Student: What is the target, and where does the nanobody sit?

Tutor: It is the psi subunit of DNA polymerase III from Vibrio tapetis. The site combines short helices with neighboring loops. The structures here are computed, so read every effect on binding as a prediction.

Student: Here is the target: MSQHPYLEEMQIDQWIIHRPDNLVYGKDTRVISLSDDCLLLLVASGIPVGNDVEFFAKVAKSFGVALSQAQFIQASALDNVEVNDSTEWIWLTGMPEAAIQAVKQRWPDKKILSSLPLNQINDNNIERRALWQQIKSYE

And the starting nanobody, numbered sequentially rather than by an antibody scheme: QVQLVESGGGLVQAGDSLRLSCAASGRTESIYRMGWFRQAPGKERERVASIGRLGFYKDYADSVKGRFTISRDNAKRTLYLQMNTLKPEDTAVYYCAARDRGRQDYWGQGTQVTVSS

In silico complex, binder last:
């Protein structure tokens, strides 16, 4: 029996198209669009699996977001993502402070969460508390 | 439609510093990456540096790492290239470039940088 009941509900799409773009600028420049029903963008080093998906789903539910309303991108794709009006939340995991501040400046009307990578907060009460305080601050 | 205008080029001596600016106008909100390119006489144009829209993912050619710094000021819609410890081999026409969401490229007309020995 599956120990990860939330995995099938999470709508995780790979937004990065794996085609050569010549790298004229030295970096990928292809635009990533989020779905019209995406409420939460997760930025992480990889797609959450196992207990990390369950933890992610519980946290998202606490501020009214179903797993099916979340999408994932890697940090390297953040320069290329189109964040639409429906996306209320951006959750940055494992990001340096300069990147967190750049996101806040770029999307000042979005609710920004920042934390360690999911696998480093799932079993850490101090980090869970810090995350919860950020969520509560947007009440 | 995006217009790019470079400034700040000139004649300097080896070891000097120079700061290039690129003013962007038009539909700049659609720009996802900007960069500096250069072309020396008889050579192909090469990437010098590039920077993403958030301002922290940067790329540099090996020949300029540690000497050149790219930055942007989104409020002023301006891209910068700080060039320190200039060498005669940095002599070139420097171009500002931008790529929009449709992957169309826009180019400035260039500014000459000449570094004498």
């Amino acid at each position: 029996m599956s120990q990860h009941p939330y995995l099938e509900e999470m709508q995780i799409d790979q937004w990065i198209i794996h085609r050569p773009d010549n790298l004229v600028y030295g970096k990928d420049t292809r635009v990533i669009s989020l779905s019209d029903d995406c409420l939460l963008l997760l930025v992480a080093s990889g797609i959450p699996v196992g207990n990390d998906v369950e933890f992610f789903a519980k946290v998202a539910k606490s501020f009214g977001v179903a797993l099916s309303q979340a999408q994932f991108i890697q940090a390297s794709a953040l320069d290329n993502v189109e964040v639409n009006d429906s996306t209320e939340w951006i959750w940055l995991t494992g990001m340096p402070e300069a990147a967190i501040q750049a996101v806040k400046q770029r999307w000042p009307d979005k609710k920004i969460l920042s934390s360690l990578p999911l696998n480093q907060i799932n079993d850490n009460n101090i980090e869970r508390r810090a995350l919860w305080q950020q969520i509560k601050s947007y009440e | 439609q995006v217009q790019l205008v470079e400034s700040g080029g000139g004649l300097v001596q080896a070891g000097d510093s120079l700061r290039l600016s690129c003013a962007a106008s038009g539909r700049t909100e659609s720009i996802y990456r900007m960069g500096w390119f250069r072309q020396a006489p008889g050579k192909e144009r090469e990437r010098v540096a590039s920077i993403g829209r958030l301002g922290f993912y940067k790329d540099y050619a090996d020949s300029v790492k540690g000497r050149f710094t790219i930055s942007r000021d989104n409020a002023k819609r301006t891209l910068y290239l700080q060039m320190n410890t200039l060498k005669p081999e940095d002599t070139a026409v420097y171009y500002c470039a931008a790529r929009d969401r449709g992957r169309q490229d826009y180019w400035g007309q260039g500014t000459q940088v000449t570094v004498s020995s």

What does the swap R103S do?

Tutor: Binder R103, in CDR3, lies against the like-charged target R30. The swap is predicted to be harmless but no help. Serine finds no lasting partner, so any relief from repulsion may be offset by lost contact. The starting design remains the parent, the best so far.

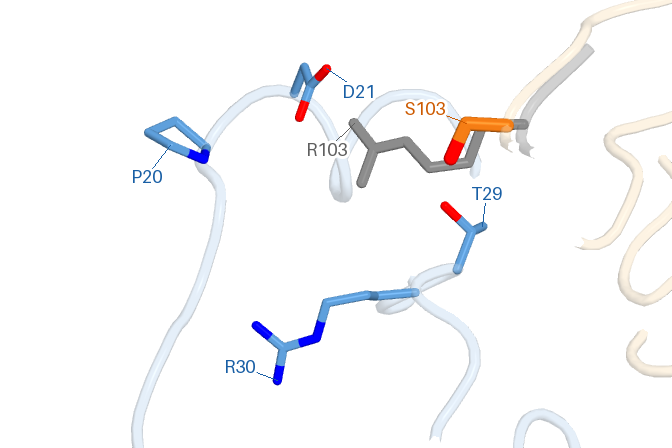
R103S near target T29 and R30, with the old side chain gray, the new one orange and target residues blue. Each close-up shows one of several predicted models, with close polar atoms joined by dashes; the text goes by what most predictions agree on, which may be fewer bonds.

Student: What about D59N+A97T+D105F?

Tutor: Binder D59 touches target G26 and K27, while binder A97 rests on target Y25 and binder D105 grazes it. The design scores far below the parent. With no reliable pose, no single swap can be blamed.

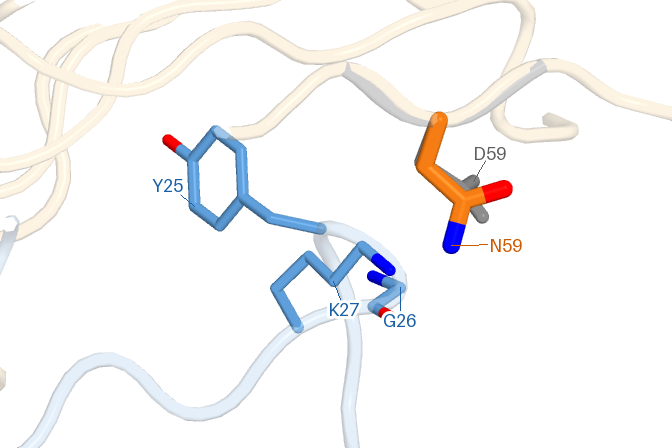
D59N beside target Y25, G26 and K27.

Student: And Y32R+R99L?

Tutor: Binder Y32 contacts target V31 and N80 and hydrogen-bonds to E82. Binder R99 lies on target Y25 and hydrogen-bonds to T29. The modelled interface deteriorates sharply. The placement becomes uncertain, perhaps because both packing and hydrogen bonds are disturbed.

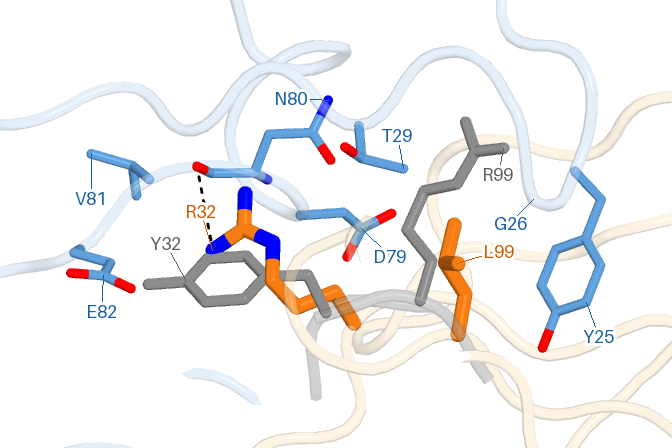
Y32R+R99L with target Y25, T29, N80 and E82.

Student: How does L54R fare?

Tutor: Binder L54, in CDR2, nestles among target L78, D79, A102, R106 and W107. The swap is predicted to be very harmful. No dependable pose emerges; a positive charge probably suits neither this largely hydrophobic patch nor target R106.

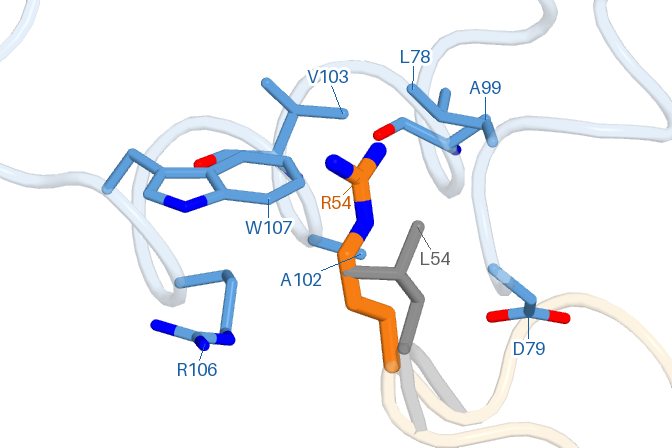
L54R among target L78, R106 and W107.

Student: And L54I?

Tutor: That leucine also makes a backbone hydrogen bond to target D79. Isoleucine scores above it, giving a new parent. It keeps that bond and still touches target L78, R106 and W107, while binder Y57 gains contact with L78. Its branched shape may fit better, though the contacts don't establish why.

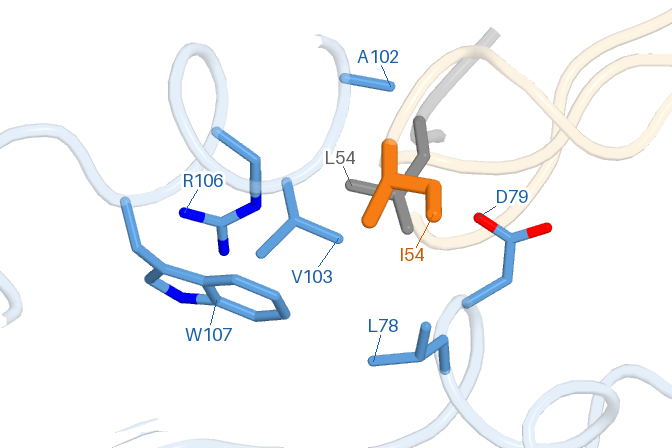
L54I among target L78, D79, R106 and W107.

Student: What happens with G52N+F56L?

Tutor: Binder G52 brushes target D79, and binder F56 covers target P96, A98 and A99. The design falls far below the parent, without a trustworthy pose. Position 52 may lack room for a side chain, but the swaps aren't separated.

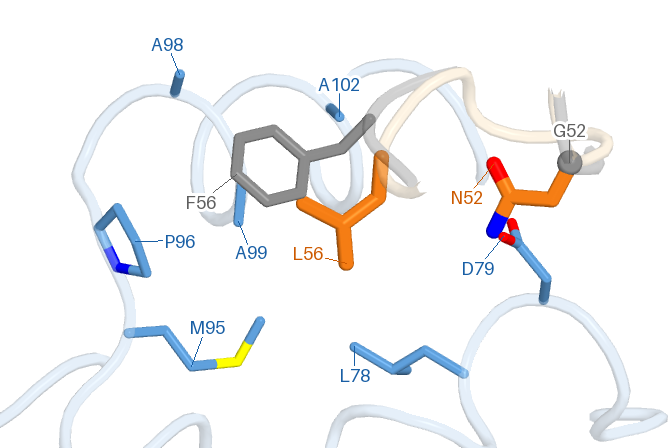
G52N+F56L near target D79, P96 and A99.

Student: How about I54Y+Y57T+R101F?

Tutor: Binder I54 fills the patch around target W107, binder Y57 touches target L78, and binder R101 forms a salt bridge with target E82. The combination is predicted to be strongly harmful. Y54 reaches target A102 and V103, T57 hydrogen-bonds to target D79, and F101 spreads over target V31 and V81. However, binder R33 loses its salt bridge to D79 and binder R53 its packing there, which may outweigh the gains.

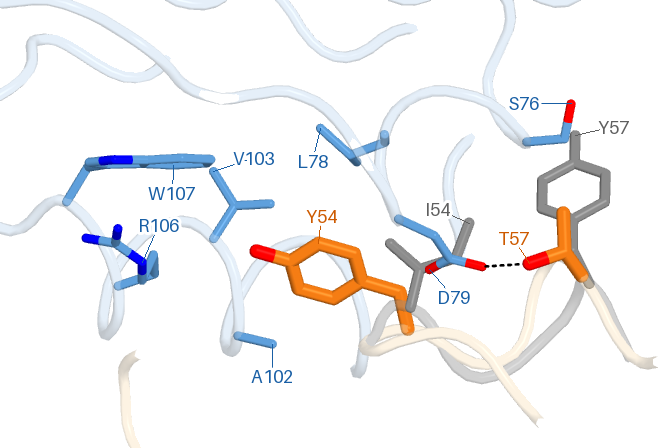
I54Y+Y57T near target S76, L78, D79 and V103.

Student: And I31T+I54Y?

Tutor: Binder I31 has no stable partner, and I54 touches target L78, R106 and W107. The modelled interface deteriorates. T31 stays unengaged, while Y54 gives up L78 and hydrogen-bonds to the backbone of target V81. Binder R53 loses its hold on target D79, a possible cost.

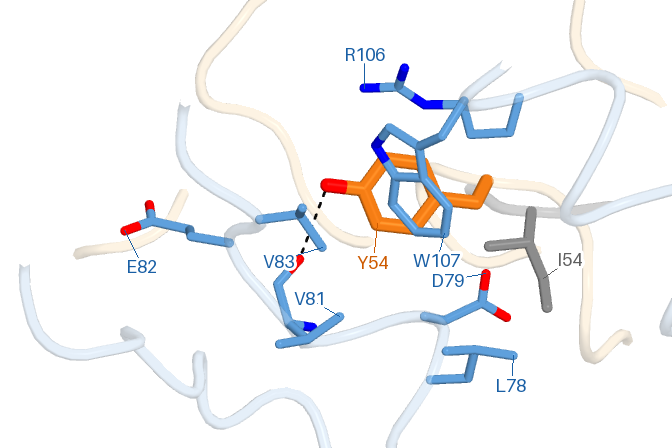
I54Y near target D79, V81 and W107.

Student: What does R53Q+R101F do?

Tutor: Binder R53 holds target D79 but sits near the positive target R106. Binder R101 touches target V31 and pairs with E82. This design scores above the parent and replaces it. Q53 hydrogen-bonds to target R106 and the backbones of L78 and V81, while F101 lies on target V31, V81 and E82. Both relieving repulsion and covering valines with a ring could help, so the credit stays shared.

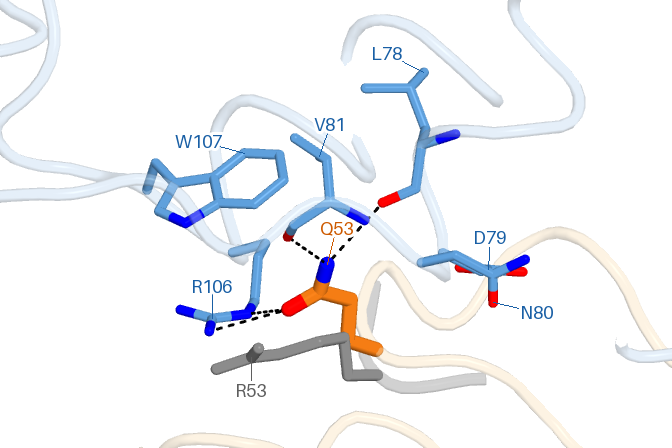
R53Q among target L78, D79, V81 and R106.

Student: What about I54Y alone on this parent?

Tutor: Binder I54 now contacts target L78, A102, V103, R106 and W107. The swap is predicted to be very harmful. The model settles on no clear pose, suggesting the larger ring fits poorly with these binder neighbors.

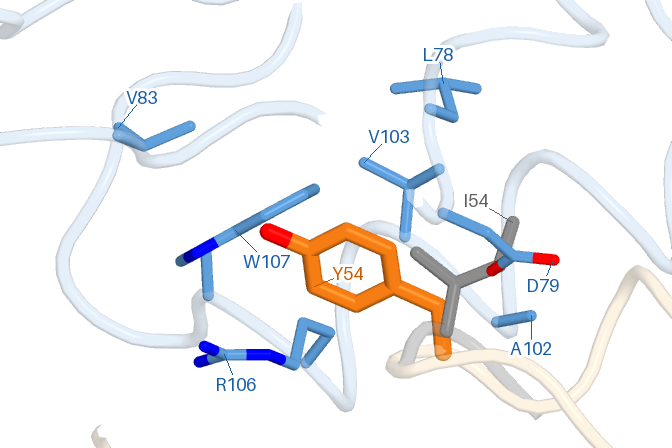
I54Y among target L78, V103, R106 and W107.

Student: And S30R+I54Y+F56L?

Tutor: Binder S30 has no regular contact, I54 occupies that same patch, and binder F56 touches target A98 and A99. The design scores below the parent. R30 forms a salt bridge with target E82, Y54 hydrogen-bonds to target W107, and L56 touches only target A99. Binder Q53 loses hydrogen bonds to target L78 and R106, which may contribute.

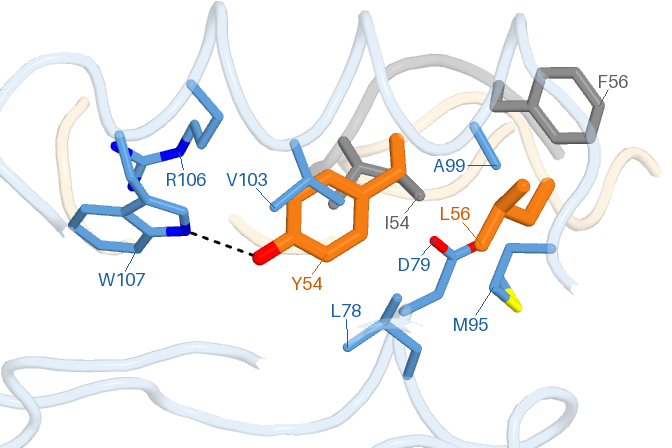
I54Y+F56L near target L78, A99 and W107.

Student: How does G35D+D59Y do?

Tutor: Binder G35 and D59 both skim target Y25, with D59 also near G26. The modelled interface deteriorates. D35 hydrogen-bonds to Y25, but Y59 finds no steady partner, the pose shifts, and binder S50 loses its grip on Y25. The new bond seemingly cannot repay that disruption.

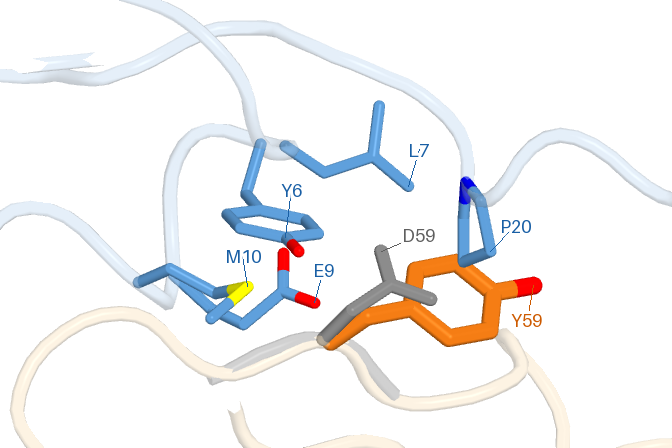
D59Y with target Y6, L7, E9 and M10.

Student: What about M34Y+I54Y+F56L?

Tutor: Binder M34 only grazes target Y25, I54 sits by target W107, and F56 by target A99. This scores far below the parent. Y34 adds no real contact, although Y54 bonds to W107 and L56 reaches target L78 and M95. The contacts don't explain so large a drop; Y34 might strain the nanobody's core.

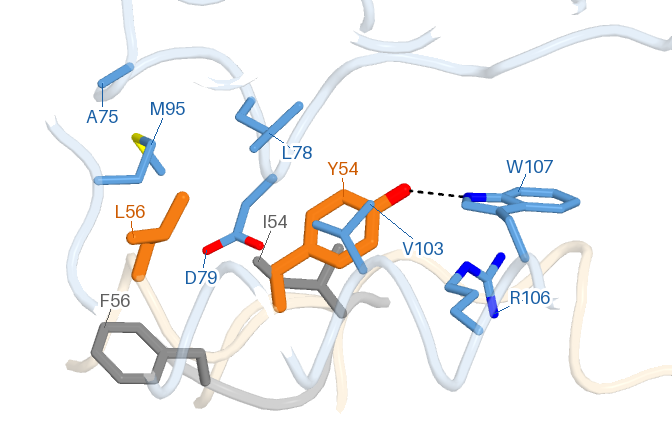
I54Y+F56L near target L78, M95 and W107.

Student: And G52H?

Tutor: Binder G52 makes only glancing contact with target D79. The swap is predicted to be severely harmful. No credible pose remains, which supports the idea that this position needs glycine's small size or backbone freedom.

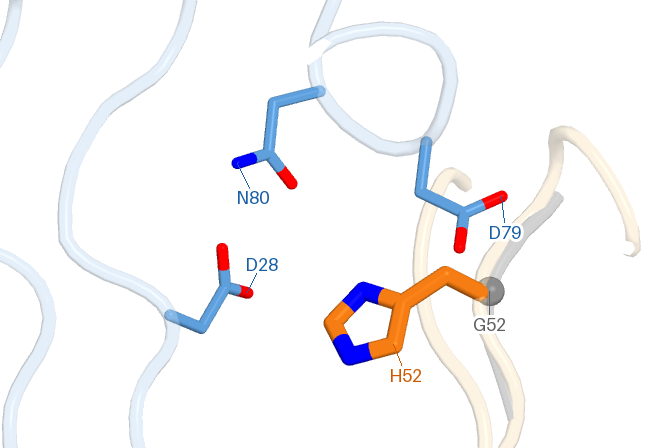
G52H near target D28, D79 and N80.

Student: What does I54Y+F56L+Y57T give?

Tutor: Binder I54 lies by target L78 and W107, F56 covers target A98 and A99, and Y57 only brushes target A75, D79, M95 and A99. The modelled interface improves, and this becomes the parent. Y54 hydrogen-bonds to target W107, L56 fits against target L78, M95, P96 and A99, and T57 hydrogen-bonds to target D79. All three also bond to D79 through their backbones.

Smaller residues at 56 and 57 may together make room for Y54, which lowers the score in the earlier designs. The R33 salt bridge and Q53's bonds to target L78 and R106 disappear here too, so those losses alone cannot explain the earlier drops.

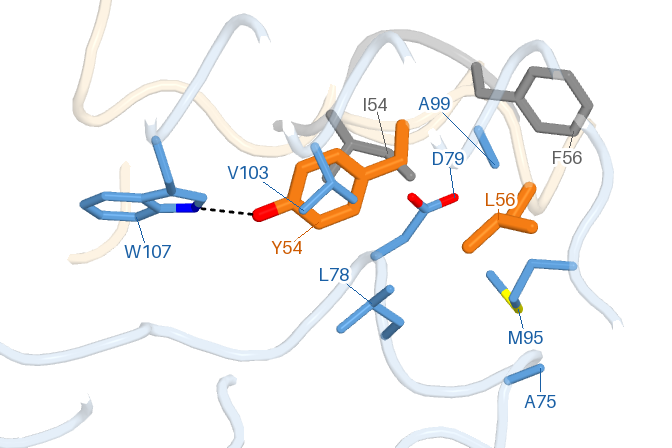
I54Y+F56L near target L78, D79, M95 and W107.

Student: How about G52H+G55R+A98I?

Tutor: Binder G52 and G55 lightly touch target D79, and binder A98 hydrogen-bonds through its backbone to target Y25. The design scores far below the parent and has no reliable pose. G52H, already harmful alone, could be enough to account for that.

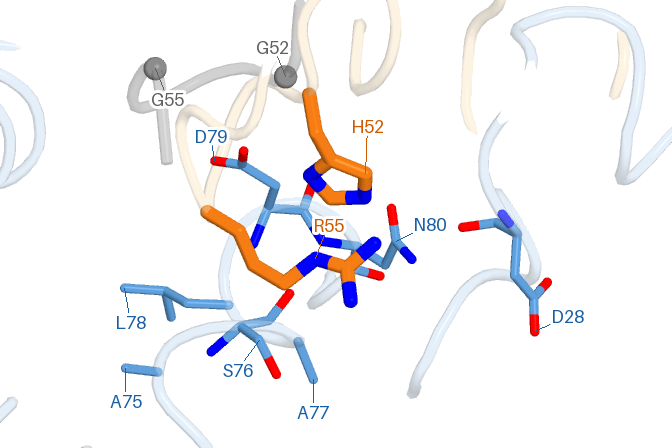
G52H+G55R near target L78, D79 and N80.

Student: And S50G+G55P+D105E?

Tutor: Binder S50 rests on target Y25 and hydrogen-bonds to its backbone. Binder G55 skims target D79, and D105 skims Y25. The modelled interface deteriorates greatly. The pose is unresolved; losing serine's bond or stiffening the turn with proline could each be responsible.

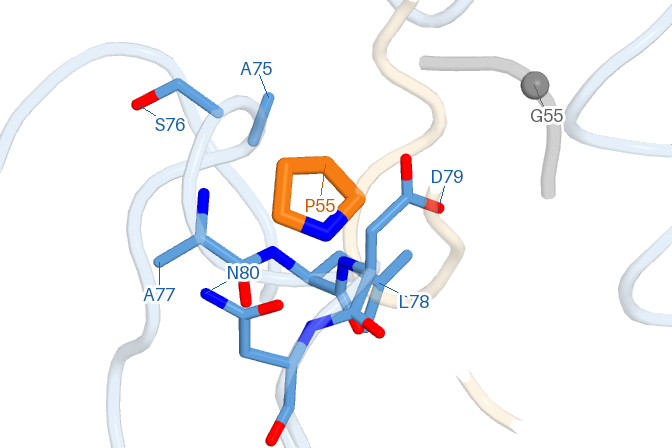
G55P near target S76, L78 and D79.

Student: Which design is best overall?

Tutor: The one carrying R53Q+L54Y+F56L+Y57T+R101F. It scores far above the start, with a confidently predicted interface: QVQLVESGGGLVQAGDSLRLSCAASGRTESIYRMGWFRQAPGKERERVASIGQYGLTKDYADSVKGRFTISRDNAKRTLYLQMNTLKPEDTAVYYCAARDFGRQDYWGQGTQVTVSS

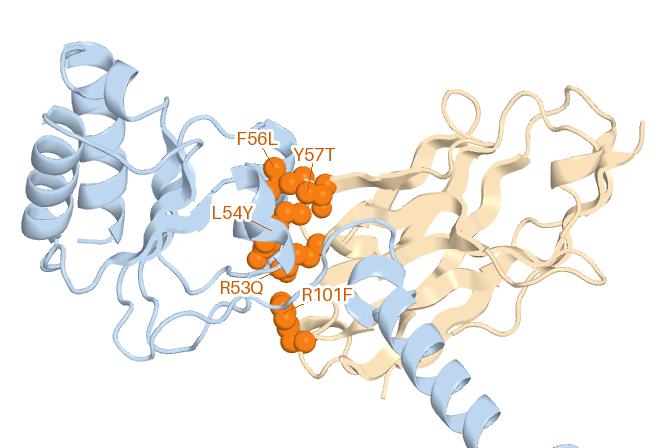
The final complex, with the target pale blue, the binder pale orange and side chains that differ from the start as orange spheres.

Student: What does this target want from a binder?

Tutor: The predictions favor two anchors. Target Y25 is enclosed by binder R33, F37, R47, S50, A97 and R99, and target D79 is held by the CDR2 backbone and a small hydroxyl side chain, T57. Near target R106, they favor neutral, polar Q53, together with aromatic F101 over target V31 and V81. The patch around target L78 and W107 takes a hydrophobic residue at binder position 54: isoleucine, or tyrosine when accompanied by L56 and T57.

They disfavor arginine at binder position 54, bulk in place of binder G52, and combinations that disturb the residues around target Y25. Binder G55, Y32 and R99 are safest kept, though each is changed only alongside other swaps.